Biochemist: The target is a PAS fold-4 domain-containing protein from Alphaproteobacteria, and the binder is an antibody Fv, numbered sequentially along each chain.

Target: MRAEFQKSLETCDEAVLILEPGPGLHIVDLSEVYAQATLIERSAVAGELIFDVFPDNPADPTADGVSNLYASLRRAAETGQADAMAVQRYDVRGPDGVFVEKFWSPINTPVFDEGGHLAYIVHRVQDVTGRMRPHSLSAERPAASLAG

Starting design: VH: DVQLQESGPSLVKPSQTLSLTCSVTGDTRDILEWSWIRKFPGNRLEYMGFVADSSFHNYNPSLKSRISITRDTSKNQYYLDLNSVTTEDTATYYCANSIGEYWGQGTLVTVSA VL: DIVLTQSPATLSVTPGNSVSLSCRASQSISDYLHWYQQKSHESPRLLIKYAKTLESGIPSRFSGSGSGTDFTLSINSVETEDFGMYFCQQSEDLSSTFGGGTKLEIK

How does the antibody sit?

Structural biologist: It covers a target helix and nearby loops. Heavy-chain Phe50, Ala52 and Phe56 and light-chain Leu94 surround target Tyr70. Heavy-chain Glu33 hydrogen-bonds to that tyrosine and forms a salt bridge with target Arg74, while heavy-chain Arg29 and Asp30 reach the target loop carrying Asp113 and His117. Every structure and outcome here is computed, with no experimental confirmation.

Biochemist: Does heavy-chain F50I/S98T/I99K with light-chain L94H make this a weaker binder?

Structural biologist: Yes, it is predicted to be far weaker. Heavy-chain Phe50 and light-chain Leu94 both lie against target Tyr70, so replacing them may spoil its hydrophobic surroundings. The candidate cannot be placed reliably, however, and no single edit can be blamed.

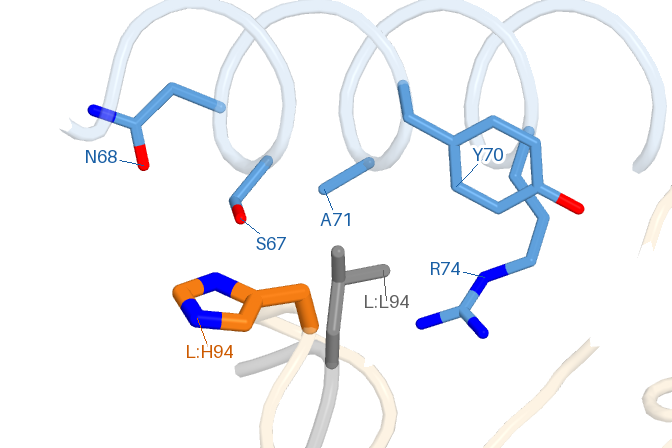
Light-chain L94H near target Ser67, Tyr70 and Ala71, with the old side chain gray, the new one orange and target residues blue. In every panel, a dashed line is a polar contact in that particular model; some don't hold up in repeat predictions, and the text doesn't count them.

Biochemist: Is heavy-chain D30R/E33P/I99F with light-chain Y50R predicted to be the better binder?

Structural biologist: No, predicted much worse, with no dependable binding position. Proline cannot reproduce heavy-chain Glu33's bonds to target Tyr70 and Arg74, and the arginines replace hydrogen-bond partners of target His117 and Glu78. Any of these could matter.

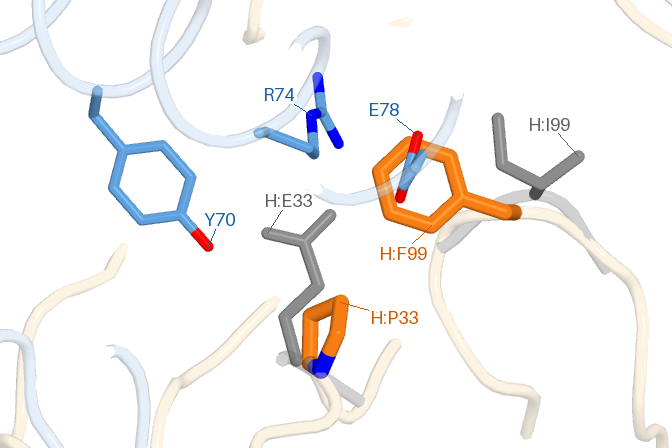
Heavy-chain E33P/I99F, overlaid on the incumbent's pose, near target Tyr70, Arg74 and Glu78.

Biochemist: What verdict would you give heavy-chain D27L/L32N/F50Y/I99G?

Structural biologist: Unfavourable; predicted binding drops sharply. Heavy-chain Leu32, which rests on target Pro21 and Ala77, becomes polar, and glycine removes the side chain lying against target Glu78. Lost packing is plausible, but the new arrangement is too uncertain to read.

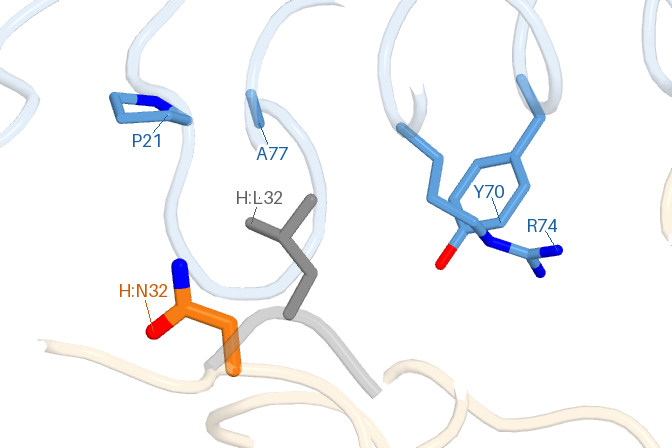
Heavy-chain L32N near target Pro21, Tyr70 and Ala77.

Biochemist: Does heavy-chain L32Y alone weaken binding?

Structural biologist: No, it strengthens predicted binding, and this candidate becomes the incumbent. The contacts don't explain why: leucine packs against target Pro21 and Ala77, whereas tyrosine only grazes Pro21 and Tyr70. Heavy-chain Asp30 also loses its hydrogen bond to the backbone of target Leu118.

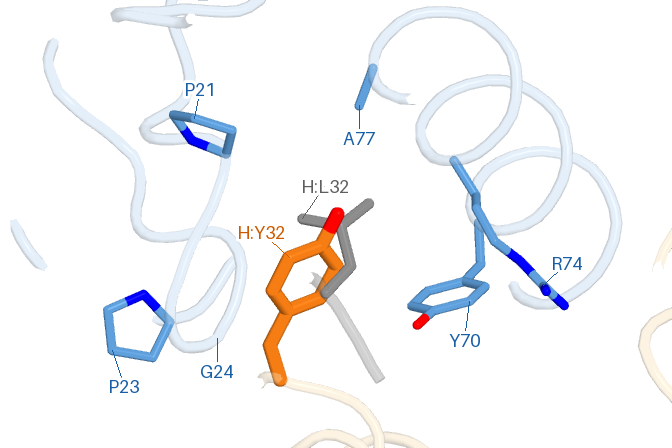
Heavy-chain L32Y near target Pro21, Tyr70 and Ala77.

Biochemist: Is heavy-chain F50D with light-chain L94F expected to bind better?

Structural biologist: No, predicted far worse, and no trustworthy pose emerges. Both original residues contact target Tyr70. Putting a carboxylate where a phenyl ring sits is probably costly, though the bulkier light-chain residue may contribute.

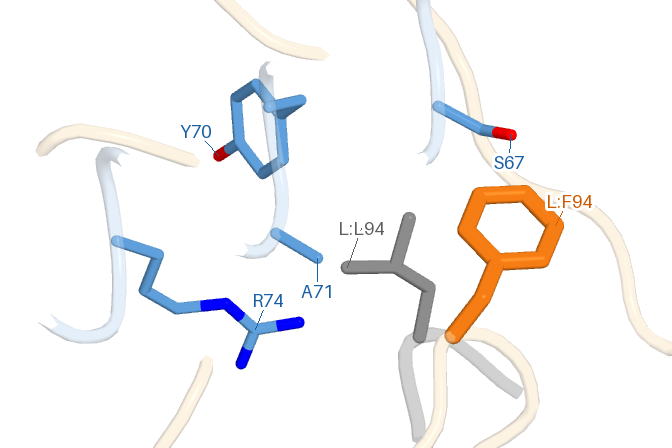
Light-chain L94F, overlaid on the incumbent's pose, near target Ser67, Tyr70 and Ala71.

Biochemist: What is your verdict on heavy-chain A52L with light-chain Y32E?

Structural biologist: Neutral; predicted binding is about flat, so the incumbent stays. Leucine touches target Tyr70, as alanine does. The glutamate gives up tyrosine's packing against target Arg75 and Thr79, but light-chain Asp31 gains a salt bridge to that arginine, perhaps compensating.

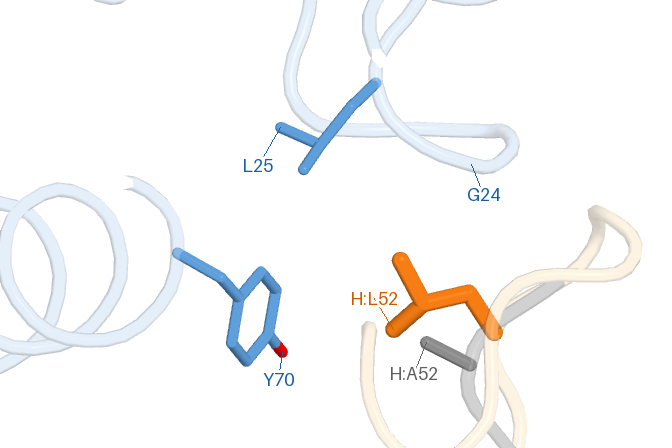
Heavy-chain A52L near target Gly24, Leu25 and Tyr70.

Biochemist: Does heavy-chain A52I/F56M make a weaker binder?

Structural biologist: Yes, weaker in the prediction. Isoleucine adds contact with target Leu25. Methionine keeps phenylalanine's contacts with target Phe51, Val66 and Tyr70 but loses Ser67. A flexible chain may suit this aromatic patch less than a ring does, although neither edit is isolated.

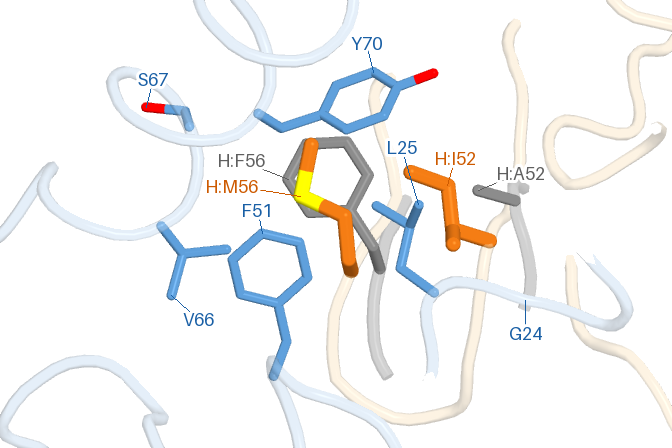
Heavy-chain A52I/F56M near target Leu25, Phe51, Val66, Ser67 and Tyr70.

Biochemist: Is heavy-chain S55N/I99R with light-chain Y32N/L94W predicted to be better?

Structural biologist: No, predicted worse. The tryptophan keeps leucine's contacts and also reaches target Arg74. But light-chain Asn32 lets go of target Arg75 and Thr79, and light-chain Tyr50 stops packing against target Glu78. Those losses may outweigh the gain.

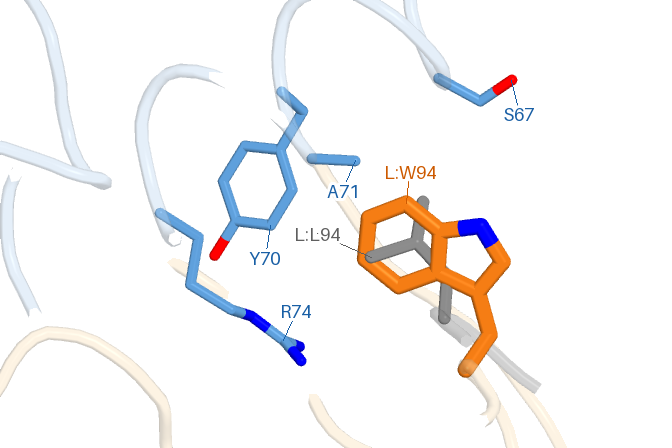
Light-chain L94W near target Ser67, Tyr70, Ala71 and Arg74.

Biochemist: How would you judge light-chain S91K?

Structural biologist: Neutral; computed binding hardly moves, and the edit is not kept. Serine only brushes target Arg74, whereas lysine lies against it and forms a salt bridge with target Glu78. Repulsion between the two positive side chains may offset that attraction.

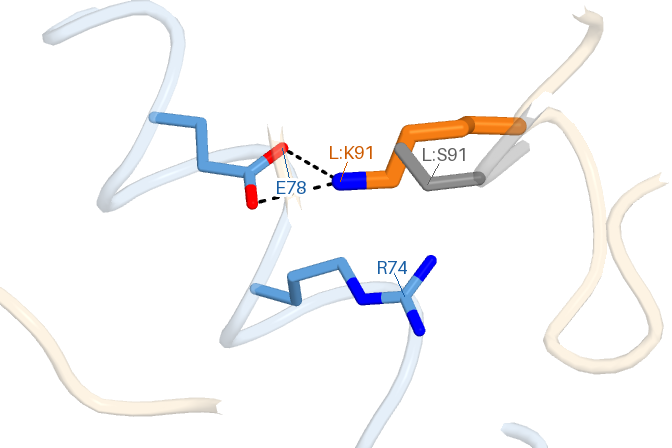
Light-chain S91K near target Arg74 and Glu78.

Biochemist: Does heavy-chain Y32D/S54A with light-chain D93E/L94Y weaken the binder?

Structural biologist: Yes, it is modelled as weaker. The antibody shifts, and the aspartate hydrogen-bonds to target Tyr70 and the Gly24 backbone, with the alanine packing alongside. Light-chain Tyr94 lacks leucine's contact with target Ser67. The new bonds may not repay the cost of stripping water from a carboxylate.

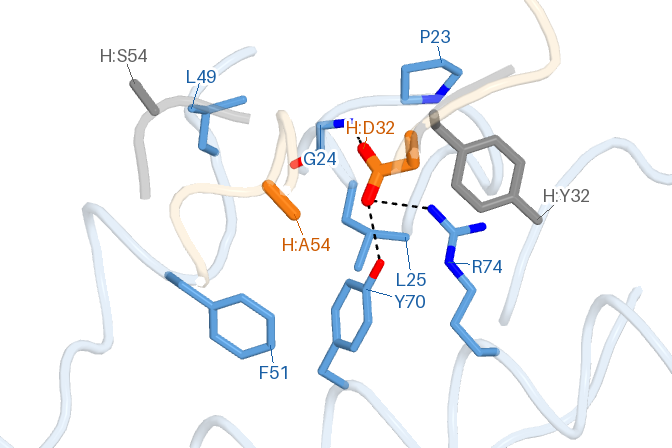
Heavy-chain Y32D/S54A near target Pro23, Gly24, Leu25 and Tyr70.

Biochemist: Is the heavy-chain F50W candidate the better binder?

Structural biologist: No, predicted worse. Tryptophan still meets target Tyr70, but the pose moves. Despite gains elsewhere, heavy-chain Ala52 loses target Tyr70, heavy-chain Phe56 loses target Val66, and light-chain Leu94 loses target Ala71. The larger ring seems to dislodge its neighbours.

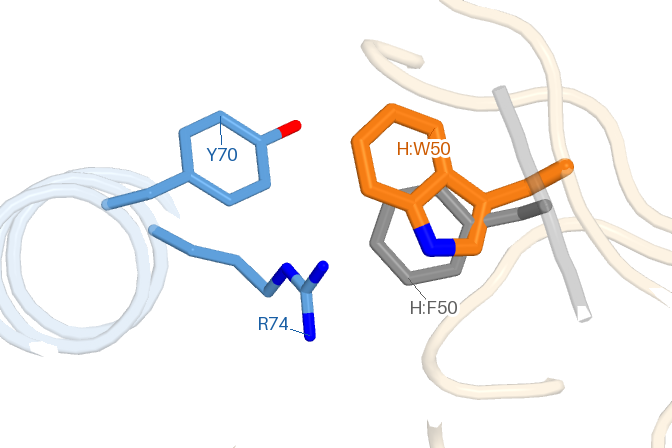
Heavy-chain F50W near target Tyr70 and Arg74.

Biochemist: What verdict would you give heavy-chain Y32L/A52L/D53T with light-chain S91K?

Structural biologist: Favourable; predicted binding goes up, making this the incumbent. In a shifted pose, the restored heavy-chain Leu32 nestles against target Pro21, Leu25, Tyr70 and Arg74, where tyrosine makes only glancing contact. Heavy-chain Leu52 adds target Gly24, heavy-chain Thr53 adds target Leu49, and light-chain Lys91 lies along target Arg74. Heavy-chain Arg29 and Asp30 gain hydrogen bonds to the target backbone.

Since A52L and S91K each appear earlier in neutral candidates, and leucine earlier loses to tyrosine, the benefit may come from the combination or from D53T.

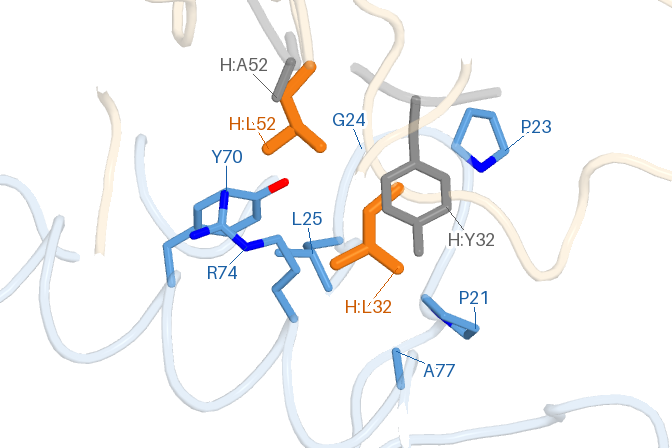
Heavy-chain Y32L/A52L near target Pro21, Gly24, Leu25, Tyr70 and Arg74.

Biochemist: Does heavy-chain S54E/I99L make that design a weaker binder?

Structural biologist: No, a stronger one by prediction, and both edits carry forward. Neither serine nor glutamate at heavy-chain position 54 holds a lasting target contact, and leucine rests against target Glu78 just as isoleucine does. The contacts leave this gain unexplained.

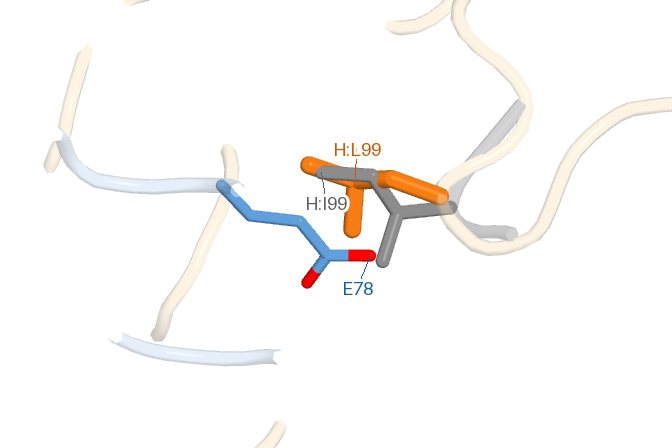
Heavy-chain I99L near target Glu78.

Biochemist: Is heavy-chain R29H/L32E/F56W with light-chain D93G predicted to bind better?

Structural biologist: No, predicted far worse. Histidine loses arginine's salt bridge to target Asp113 and its backbone bond to Gly22. Glutamate abandons leucine's packing around target Pro21, Leu25 and Tyr70. The tryptophan and glycine preserve their predecessors' contacts, so suspicion falls mainly on the first two edits.

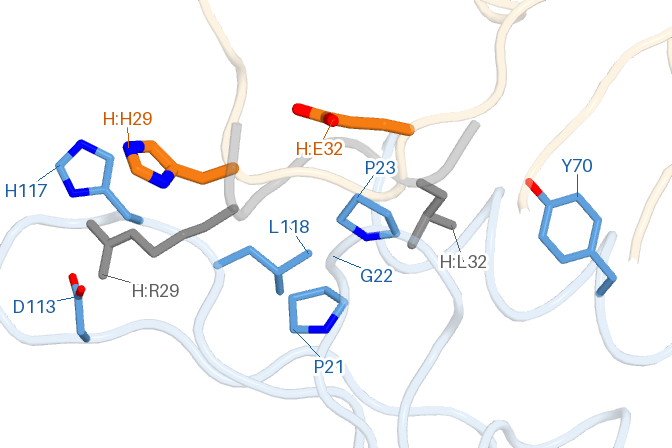
Heavy-chain R29H/L32E near target Pro21, Gly22, Tyr70 and Asp113.

Biochemist: And your verdict on heavy-chain E33D with light-chain Y32E?

Structural biologist: Neutral; expected binding is essentially flat, and the incumbent stands. The shorter aspartate keeps the hydrogen bond to target Tyr70 but loses the salt bridge to Arg74. Light-chain Glu32, replacing a tyrosine that only skims target Arg75, pairs with both arginines. That may balance this loss and others, including heavy-chain Arg29's bridge to target Asp113.

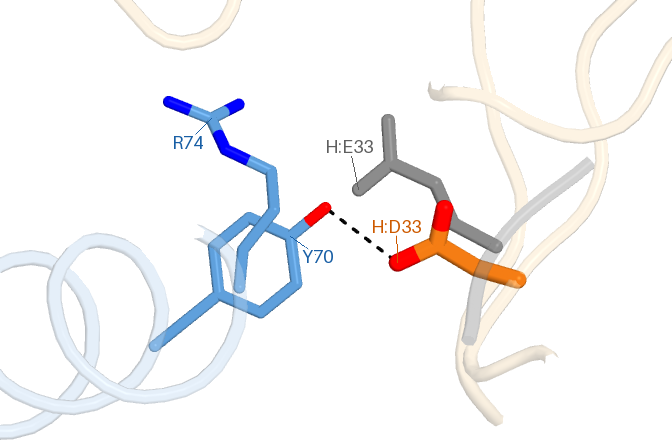
Heavy-chain E33D near target Tyr70 and Arg74.

Biochemist: Which design is best overall?

Structural biologist: The one carrying heavy-chain A52L/D53T/S54E/I99L and light-chain S91K, with heavy-chain Leu32 back as it starts. It is predicted to bind far better than the starting design, through a confidently modelled interface.

Final design: VH: DVQLQESGPSLVKPSQTLSLTCSVTGDTRDILEWSWIRKFPGNRLEYMGFVLTESFHNYNPSLKSRISITRDTSKNQYYLDLNSVTTEDTATYYCANSLGEYWGQGTLVTVSA VL: DIVLTQSPATLSVTPGNSVSLSCRASQSISDYLHWYQQKSHESPRLLIKYAKTLESGIPSRFSGSGSGTDFTLSINSVETEDFGMYFCQQKEDLSSTFGGGTKLEIK

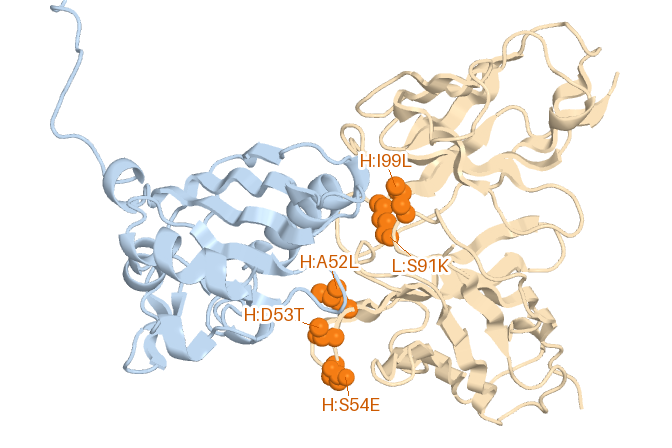
The whole final complex, with the target pale blue, the binder pale orange and side chains that differ from the start as orange spheres.

Biochemist: So what does this target want from a binder?

Structural biologist: The predictions favour a snug hydrophobic collar around target Tyr70: phenylalanines at heavy-chain 50 and 56, and leucines at heavy-chain 32 and 52 and light-chain 94. Around it they favour complementary polar groups, with heavy-chain Glu33 meeting target Tyr70 and Arg74, light-chain Asp31 meeting target Arg75, and heavy-chain Arg29 and Asp30 holding the target's loops. Beside target Glu78, they favour aliphatic packing from heavy-chain 99 and a hydrogen bond from light-chain Tyr50.

They disfavour replacing heavy-chain Phe50, where even tryptophan alone loses ground. Asparagine or an acid at heavy-chain 32, an aromatic ring at light-chain 94 and a positive charge at heavy-chain 99 also look best avoided, though that evidence comes only from candidates carrying several edits.